The target was a DUF4469 domain-containing protein from Planctomycetia.

Target sequence: MLKPVLQALLLADYVYQDKRTGKKIVAGIFHTLLVRQPKDSHDIETPAEPTTELQRQILSLPDVERSGSPYVYISLTDVRNTIQLKLRYVSLETHLALFETGSFAVTSNSPIDIVEVFLPVPTLPPTPGVYALELLCEDEVIGAHRVVVKNVIEAER

Starting binder: QKLAIKISKEVKNEEEAKEESERLLKEVEEEEDEDVEYLPFIIPLGVGENGKKRIEFIFFKIENQ

Computed backbone of the complex, before any changes:
């Protein structure tokens, strides 16, 4: 068997490990983002990148970017030796990727073991549309988590 | 709660973006005193005036699991 078996692929507000039990806690699984259309799009000013260490720290503080950067939880079986994974966030309307990761490796000594990974993900872009967070193994999509981004006005219909 | 390193650059194509991501990853990890692993994200921002692709690279620290 050359491909792993995907057990779970979840996008959530938080994922963390309970230190006492070793269990993963997946909190705030979401499939829909509600966004407010800016009053005037040119009123949005942000630096292209942080200019100081303080700006970087401010952007990463809790509650500064409300729920900004979610987490992904991945659970796999049938992992043999080392495999290369990648995440890609794609518009299902345009088929263009909004972002992708570099490859990251997971390793298992036995295919019956469960491999769990959780990773931070950047703030998802606020443009309304239909998207998928795809998990790729060796350049092949093995699963996806759909995200629908809606304008607050549209969600009230 | 997540500390991220963000770097914007222009590259010619997707292959160069991947190469630059790998180069930057090494620089980011070499600046750490400990064995710290980062996950790079490659975010296309559009095409610049010179026809090159503008890319934002984001490096999130991966906690031990």
């Amino acid at each position: 068997m050359l491909k792993p078996v995907l057990q779970a692929l979840l996008l959530a507000d938080y994922v963390y490990q309970d230190k006492r039990t070793g269990k993963k806690i997946v909190a705030g699984i979401f499939h829909t983002l509600l966004v407010r259309q800016p009053k005037d799009s040119h009123d949005i000013e942000t630096p292209a990148e942080p200019t100081t260490e303080l700006q970087r720290q401010i952007l990463s503080l809790p509650d500064v970017e409300r729920s900004g950067s979610p987490y992904v939880y991945i659970s796999l079986t049938d992992v043999r030796n080392t495999i290369q994974l990648k995440l890609r966030y794609v518009s299902l309307e345009t088929h263009l990727a909004l972002f992708e990761t570099g490859s990251f490796a997971v390793t298992s000594n036995s295919p019956i073991d469960i491999v769990e990974v959780f990773l931070p993900v950047p703030t998802l872009p606020p443009t309304p549309g239909v998207y998928a967070l795809e998990l790729l193994c060796e350049d092949e999509v093995i699963g996806a988590h759909r995200v629908v981004v809606k304008n607050v006005i549209e969600a009230e219909r | 709660q997540k500390l991220a390193i963000k770097i914007s650059k222009e590259v010619k194509n997707e292959e160069e973006a991947k190469e630059e991501s790998e180069r930057l990853l090494k620089e980011v990890e070499e600046e750490e005193d400990e064995d710290v692993e980062y996950l790079p994200f490659i975010i296309p921002l559009g095409v610049g005036e010179n026809g090159k692709k503008r890319i934002e690279f984001i490096f999130f620290k991966i906690e031990n699991q």

Every structure and binding outcome here was computed, and none was checked by experiment.

We began with Leu3Phe/Leu39Glu/Phe60Trp, which lost heavily to the starting design on predicted affinity. The binder's Leu39 had rested against target Thr101, Phe104 and Leu119, and its Phe60 against Pro120, Val121 and Pro122, while Leu3 had no stable contact. The variant could not be placed reliably. A charge on that greasy patch may have been costly, as may the bulkier tryptophan.

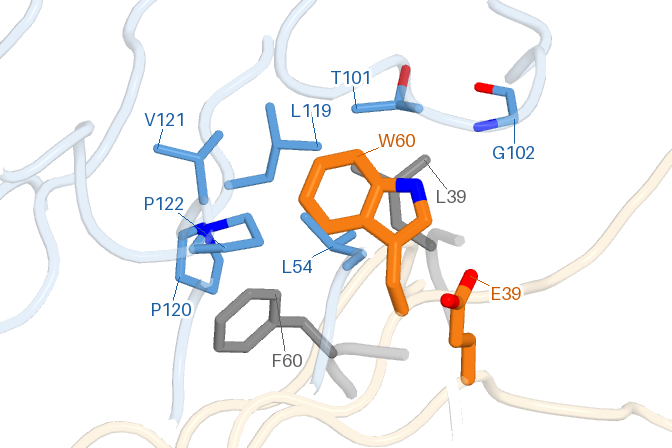
Phe60Trp and Leu39Glu near target Thr101, Leu119 and Pro122, with old side chains gray, new ones orange and target residues blue. In every panel, a dashed line is a polar contact in that particular model; a bond that most other predictions lack is treated as absent in the text.

In round two, Ala4Ile/Leu39Ala/Ile43Glu was expected to weaken binding greatly. Again no dependable pose emerged. Ala4 lay outside the interface, but the other changes trimmed Leu39 to a methyl group and put an acid where Ile43 had met target Phe99 and Pro122. Either could have undermined the hydrophobic packing.

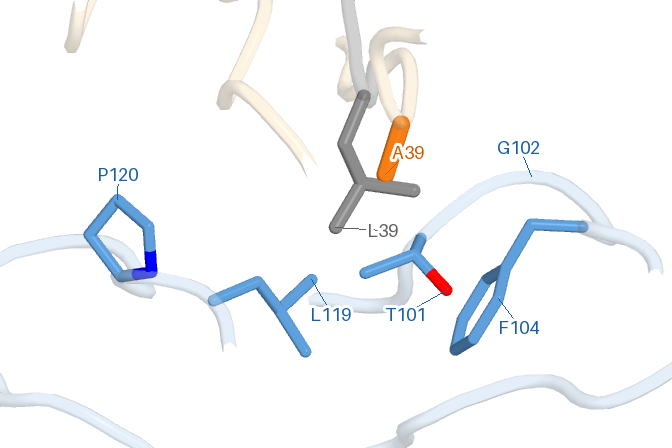
Leu39Ala beside target Thr101, Phe104 and Leu119.

For Phe41Val alone, the predicted call was better. The binder's phenylalanine had touched target Phe99, Thr101, Val121 and Pro122, and valine kept all but Val121. Leu39 also let go of Phe104, and Ile43 of Phe99, so the contacts did not explain the gain. Perhaps compact, strand-favoring valine simply fitted more comfortably. This design became the parent, the one that subsequent changes were made on and compared with.

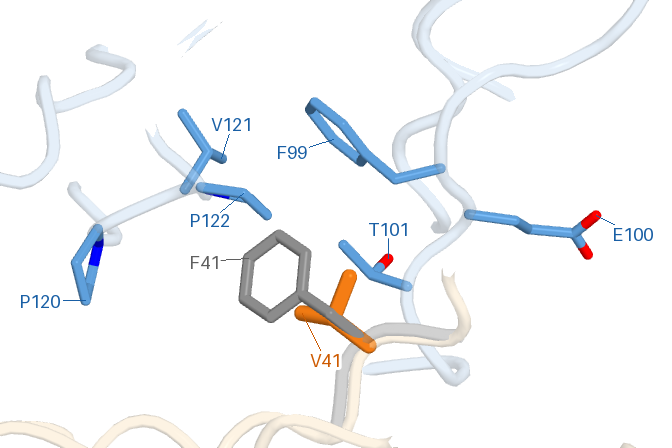
Phe41Val among target Phe99, Thr101, Val121 and Pro122.

Against that parent, Leu3Lys/Tyr38Phe/Val41Phe lost on computed affinity. Binder positions 3 and 38 had no lasting contact before or after. Restoring phenylalanine brought back target Val121 and the neighboring contacts with Phe104 and Phe99, and the binder's Lys2 gained Pro120. This agreed with the previous round: touching more of the target did not guarantee a better prediction.

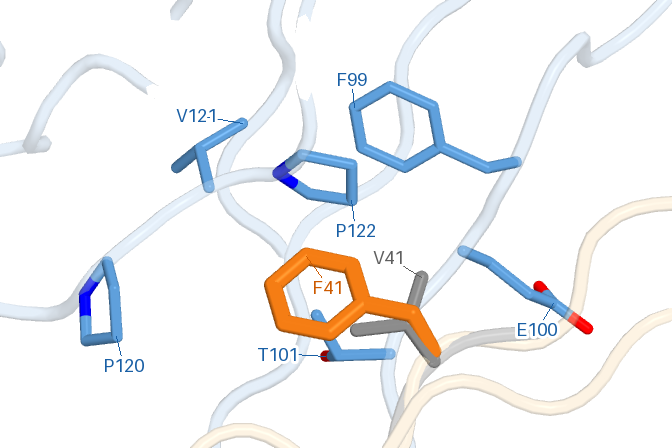
Val41Phe among target Phe99, Thr101, Val121 and Pro122.

Pro40Ala/Val41Ile/Ile43Arg/Gln65Asn was expected to weaken binding sharply. The binder shifted, although position 40 kept its backbone hydrogen bond to target Gly102 and position 41 kept its partners. Arg43 lay against Phe99 instead of Pro122. The binder's Gln65 had packed against Val117 and Phe118 and bonded to the latter's backbone, whereas asparagine bonded to Gln17. The charge at 43 and the displaced tail were both plausible costs.

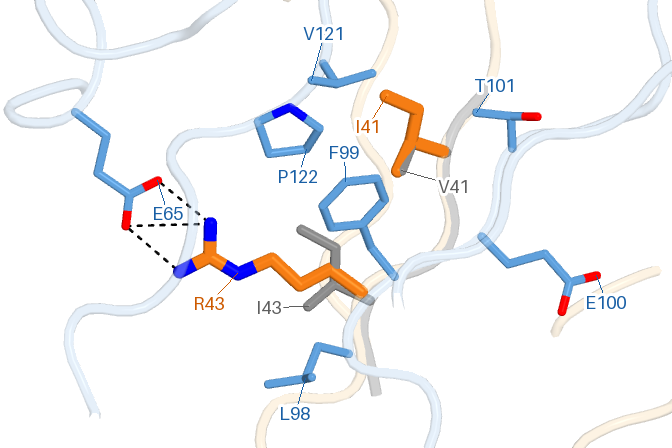
Val41Ile and Ile43Arg near target Phe99, Thr101 and Pro122.

Round six brought Val41Ala/Ile42Phe/Ile43Leu/Pro44Ser, and the predicted call was much worse. In the parent, this stretch of the binder's second strand met target Phe99, Thr101 and Pro122, paired with Glu100 through the backbone of Ile42, and grazed Ala97 and Leu98. The variant had no trustworthy pose. Replacing a run of beta-branched residues may have destabilized the strand.

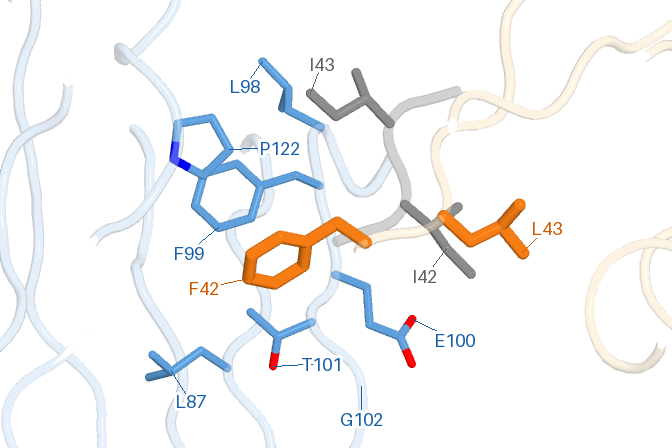
Ile42Phe and Ile43Leu near target Phe99, Glu100 and Pro122, with the variant overlaid on the parent's pose.

Lys18Leu/Ile42Tyr/Ile43Lys/Lys61Asn fell far behind the parent on predicted affinity. Removing the binder's Lys18 might have relieved repulsion from target Lys86, and Lys61 had only brushed Pro120. But the model could not settle on a complex. Ile42, which paired with Glu100, had been replaced, and a charge again stood in for Ile43, which seemed a poor match for nonpolar Pro122.

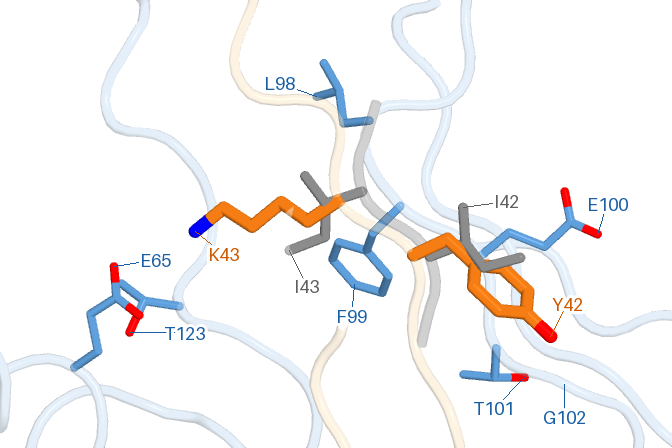
Ile42Tyr and Ile43Lys near target Leu98, Phe99 and Glu100.

Lys18Leu/Leu39Pro/Pro40Val/Pro44Glu was expected to weaken binding severely. It too lacked a convincing pose. The binder's Leu39 had packed against target Thr101 and Leu119, right beside the backbone bond from Pro40 to Gly102. Proline at 39 could have spoiled both the packing and the strand's shape, though the changes near Lys86 and Leu98 could not be ruled out.

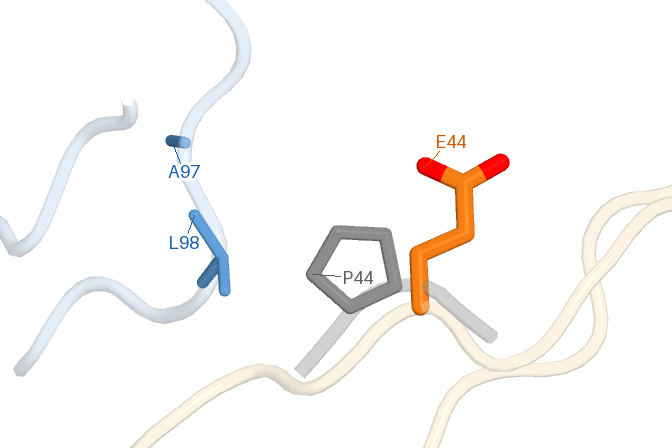
Pro44Glu beside target Ala97 and Leu98, with the variant overlaid on the parent's pose.

For Leu3Lys/Glu37Lys/Ile62Leu, the computed call was better. Binder positions 3 and 37 stayed off the interface. Ile62 had packed against target Leu119, while leucine only skimmed Leu119 and Pro120, and the binder's Phe60 lost Ser69. An unfavorable approach between binder Glu14 and target Glu100 disappeared, which may have helped, but no single change could take the credit. All three were carried forward.

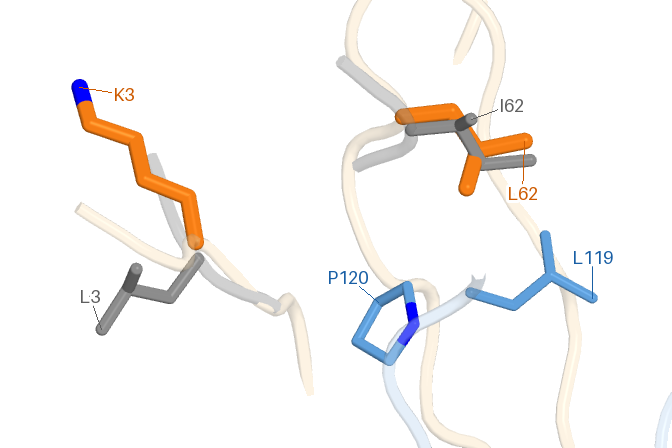
Ile62Leu and Leu3Lys, shown with target Leu119 and Pro120.

Against the new parent, Val41Ile/Leu62Ile/Glu63Lys/Gln65Leu lost badly on predicted affinity. The binder's Ile41 added target Thr101, Ile62 packed against Leu119 and Pro120, and position 63 remained uninvolved. Leu65, however, moved to Phe104, abandoning Val117 and the hydrogen bond to Phe118. Round five had also combined Ile41 with the loss of that bond, so the two remained inseparable suspects.

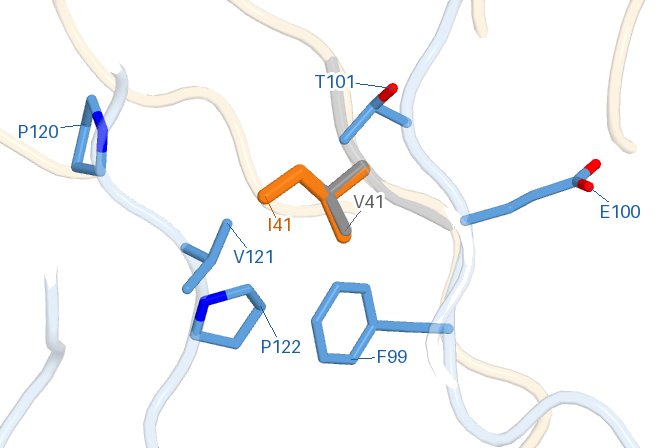
Val41Ile among target Phe99, Thr101 and Pro122.

Leu39Ile/Ile42Trp/Glu63Lys was expected to weaken binding considerably. The binder's Ile39 added target Phe104, Trp42 kept the backbone bond to Glu100 while also leaning on that residue, and Val41 regained Thr101. Position 63 still made no steady contact. The pose moved, perhaps to accommodate the large indole, but the contacts themselves offered no clear reason for the loss.

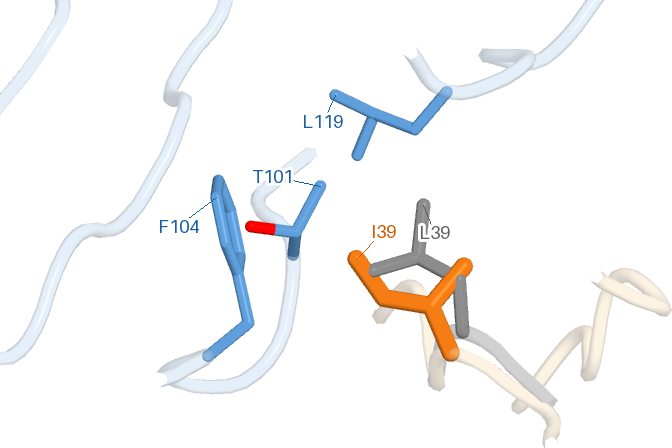
Leu39Ile beside target Thr101, Phe104 and Leu119, with the parent overlaid on the new pose.

In round twelve, Lys2Met/Lys18Leu/Ile58Val/Leu62Tyr drew a predicted call of worse. The binder's Lys2 had hydrogen-bonded to the backbone of target Ser69. Methionine, with no amino group, kept Tyr71 and Pro120 but lost Ser69. The shorter Val58 no longer reached Pro122, and Leu18 lost a faint contact with Glu100. Tyr62 settled against Leu119, apparently without making up the difference.

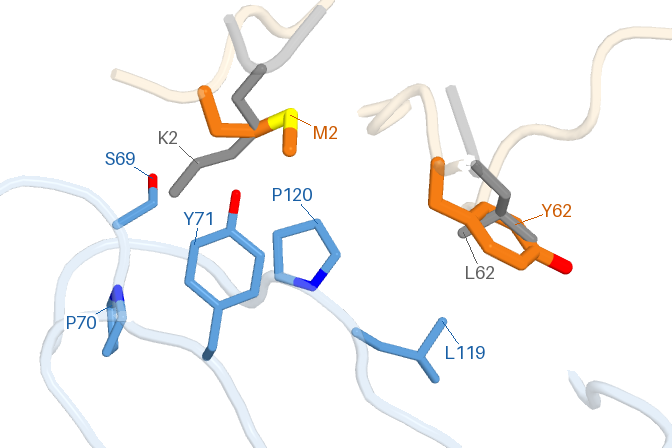
Lys2Met and Leu62Tyr near target Ser69, Tyr71, Leu119 and Pro120.

Leu39Ile on its own lost to the parent on modelled affinity. Isoleucine retained target Thr101 and Leu119 and added Phe104, while the binder's Pro40 packed against Gly102. Those additions did not account for a loss. Since the two side chains are isomers, the position appeared sensitive to shape as well as hydrophobicity.

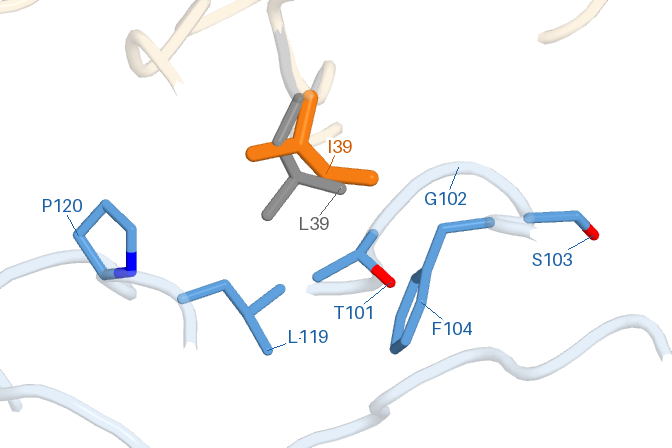
Leu39Ile near target Thr101, Gly102, Phe104 and Leu119.

Leu39Lys, also alone, was expected to weaken binding drastically. Where the binder's leucine had nestled against target Thr101 and Leu119, lysine left no credible pose at all. The likely reason was the cost of stripping water from a charge at a largely nonpolar site, which also fitted the result with glutamate in round one.

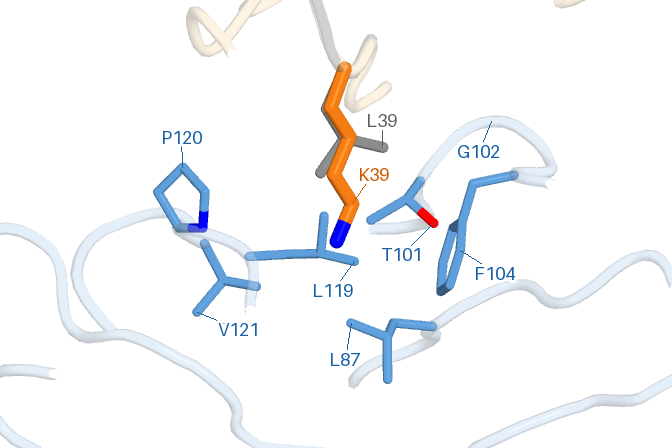
Leu39Lys near target Thr101, Phe104 and Leu119, with the variant overlaid on the parent's pose.

For Pro40Leu/Val41Ala/Ile58Gly/Phe60Tyr, the predicted call was far worse. The backbone bond to target Gly102 survived, and the binder's Tyr60 kept the ring's contacts from Pro120 to Pro122. But Ala41 lost Phe99, Gly58 lost Pro122 and Gln65 lost Val117, although Ile43 picked up Phe99. The smaller residues probably thinned the packing, and glycine may have loosened the binder's third strand.

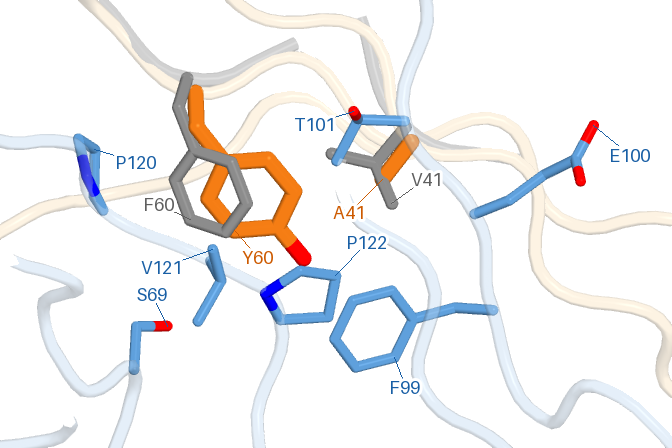
Phe60Tyr and Val41Ala near target Phe99, Pro120, Val121 and Pro122.

Lys2Ala/Phe60Lys/Gln65Lys trailed the parent by a wide margin on computed affinity. No reliable complex was found. These changes removed the binder side chain that bonded to target Ser69, the ring covering Pro120 through Pro122, and the glutamine beside Phe118. A charge replacing that ring looked especially unsuitable, but it was not tested separately.

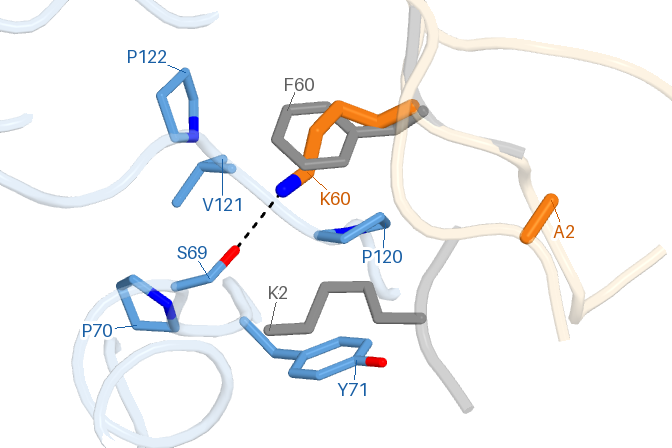
Phe60Lys and Lys2Ala near target Ser69, Tyr71, Pro120 and Pro122.

Gln1Asn/Pro44Phe/Lys53Leu/Glu56Asp was expected to improve binding. The binder's Pro44 had hardly reached target Ala97 and Leu98. Phenylalanine packed against both and against Phe99, and formed a backbone hydrogen bond with Leu98. Unlike proline, it has a backbone NH available for strand pairing. The pose shifted, with Val41 gaining Thr101, Ile43 gaining Phe99 and Ile58 leaving Pro122. The other changed positions had no steady target contact, making Phe44 the likeliest contributor, though it was not isolated. This became the parent.

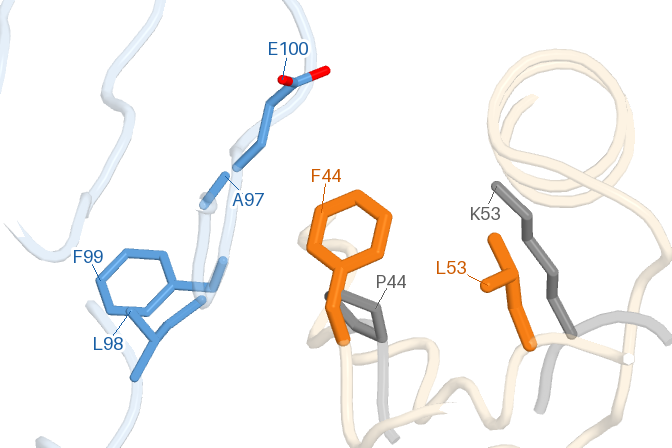
Pro44Phe and Lys53Leu, shown with target Ala97, Leu98 and Phe99.

For Lys2Arg/Leu39Ile/Pro40Ala/Ile42Glu, the predicted call was much worse. The binder's Arg2 kept the bond to target Ser69 and added one to Tyr71, Ile39 again reached Phe104, and the backbone bonds to Gly102 and Glu100 persisted. Nothing in those contacts explained the drop. Leu39Ile had already been unfavorable alone, and Glu42 may have added repulsion from the target's Glu100.

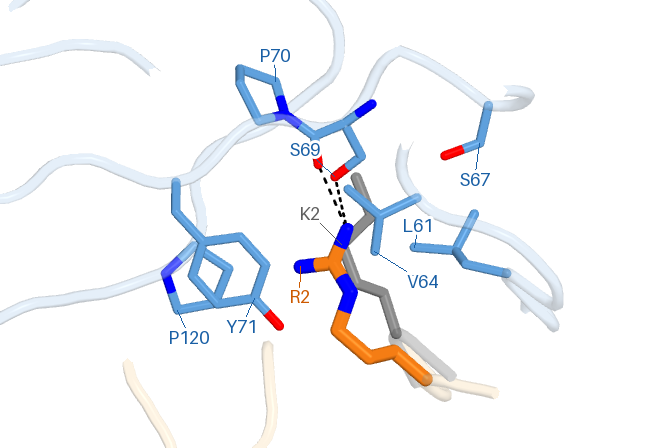
Lys2Arg near target Ser69, Pro70 and Tyr71, with the parent overlaid on the new pose.

The best design was therefore the one from round seventeen, carrying Gln1Asn/Leu3Lys/Glu37Lys/Phe41Val/Pro44Phe/Lys53Leu/Glu56Asp/Ile62Leu. It was predicted to bind far better than the start, with a confidently modelled interface.

Final binder: NKKAIKISKEVKNEEEAKEESERLLKEVEEEEDEDVKYLPVIIFLGVGENGKLRIDFIFFKLENQ

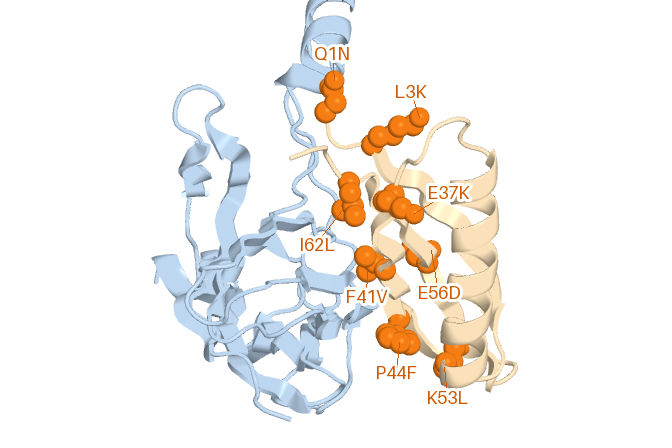
The whole final complex, with the target pale blue, the binder pale orange and side chains that differ from the start as orange spheres.

What the predictions favored for this target was a binder strand paired along its backbone, with positions 40, 42 and 44 bonded to target Gly102, Glu100 and Leu98. That strand needed well-fitted hydrophobic side chains. The clearest preferences, from single changes, were leucine at 39 against Thr101 and Leu119, and valine over phenylalanine at 41 against Phe99, Thr101 and Pro122. Combined changes supported keeping Pro40 and Ile42, isoleucine at 43 against Phe99 and Pro122, and phenylalanine at 44 against Ala97 through Phe99.

Around the strand, the favored binder kept Phe60 over target Pro120 through Pro122, Lys2 bonded to Ser69, and Gln65 against Phe118. Its Lys18 formed a salt bridge with Glu100 while remaining near the like-charged Lys86. The predictions argued against charges at 39, 42, 43 or 60, against cutting the packing residues back to alanine or glycine, and against adding contacts for their own sake, since several variants touched more of the target and were still expected to bind less well.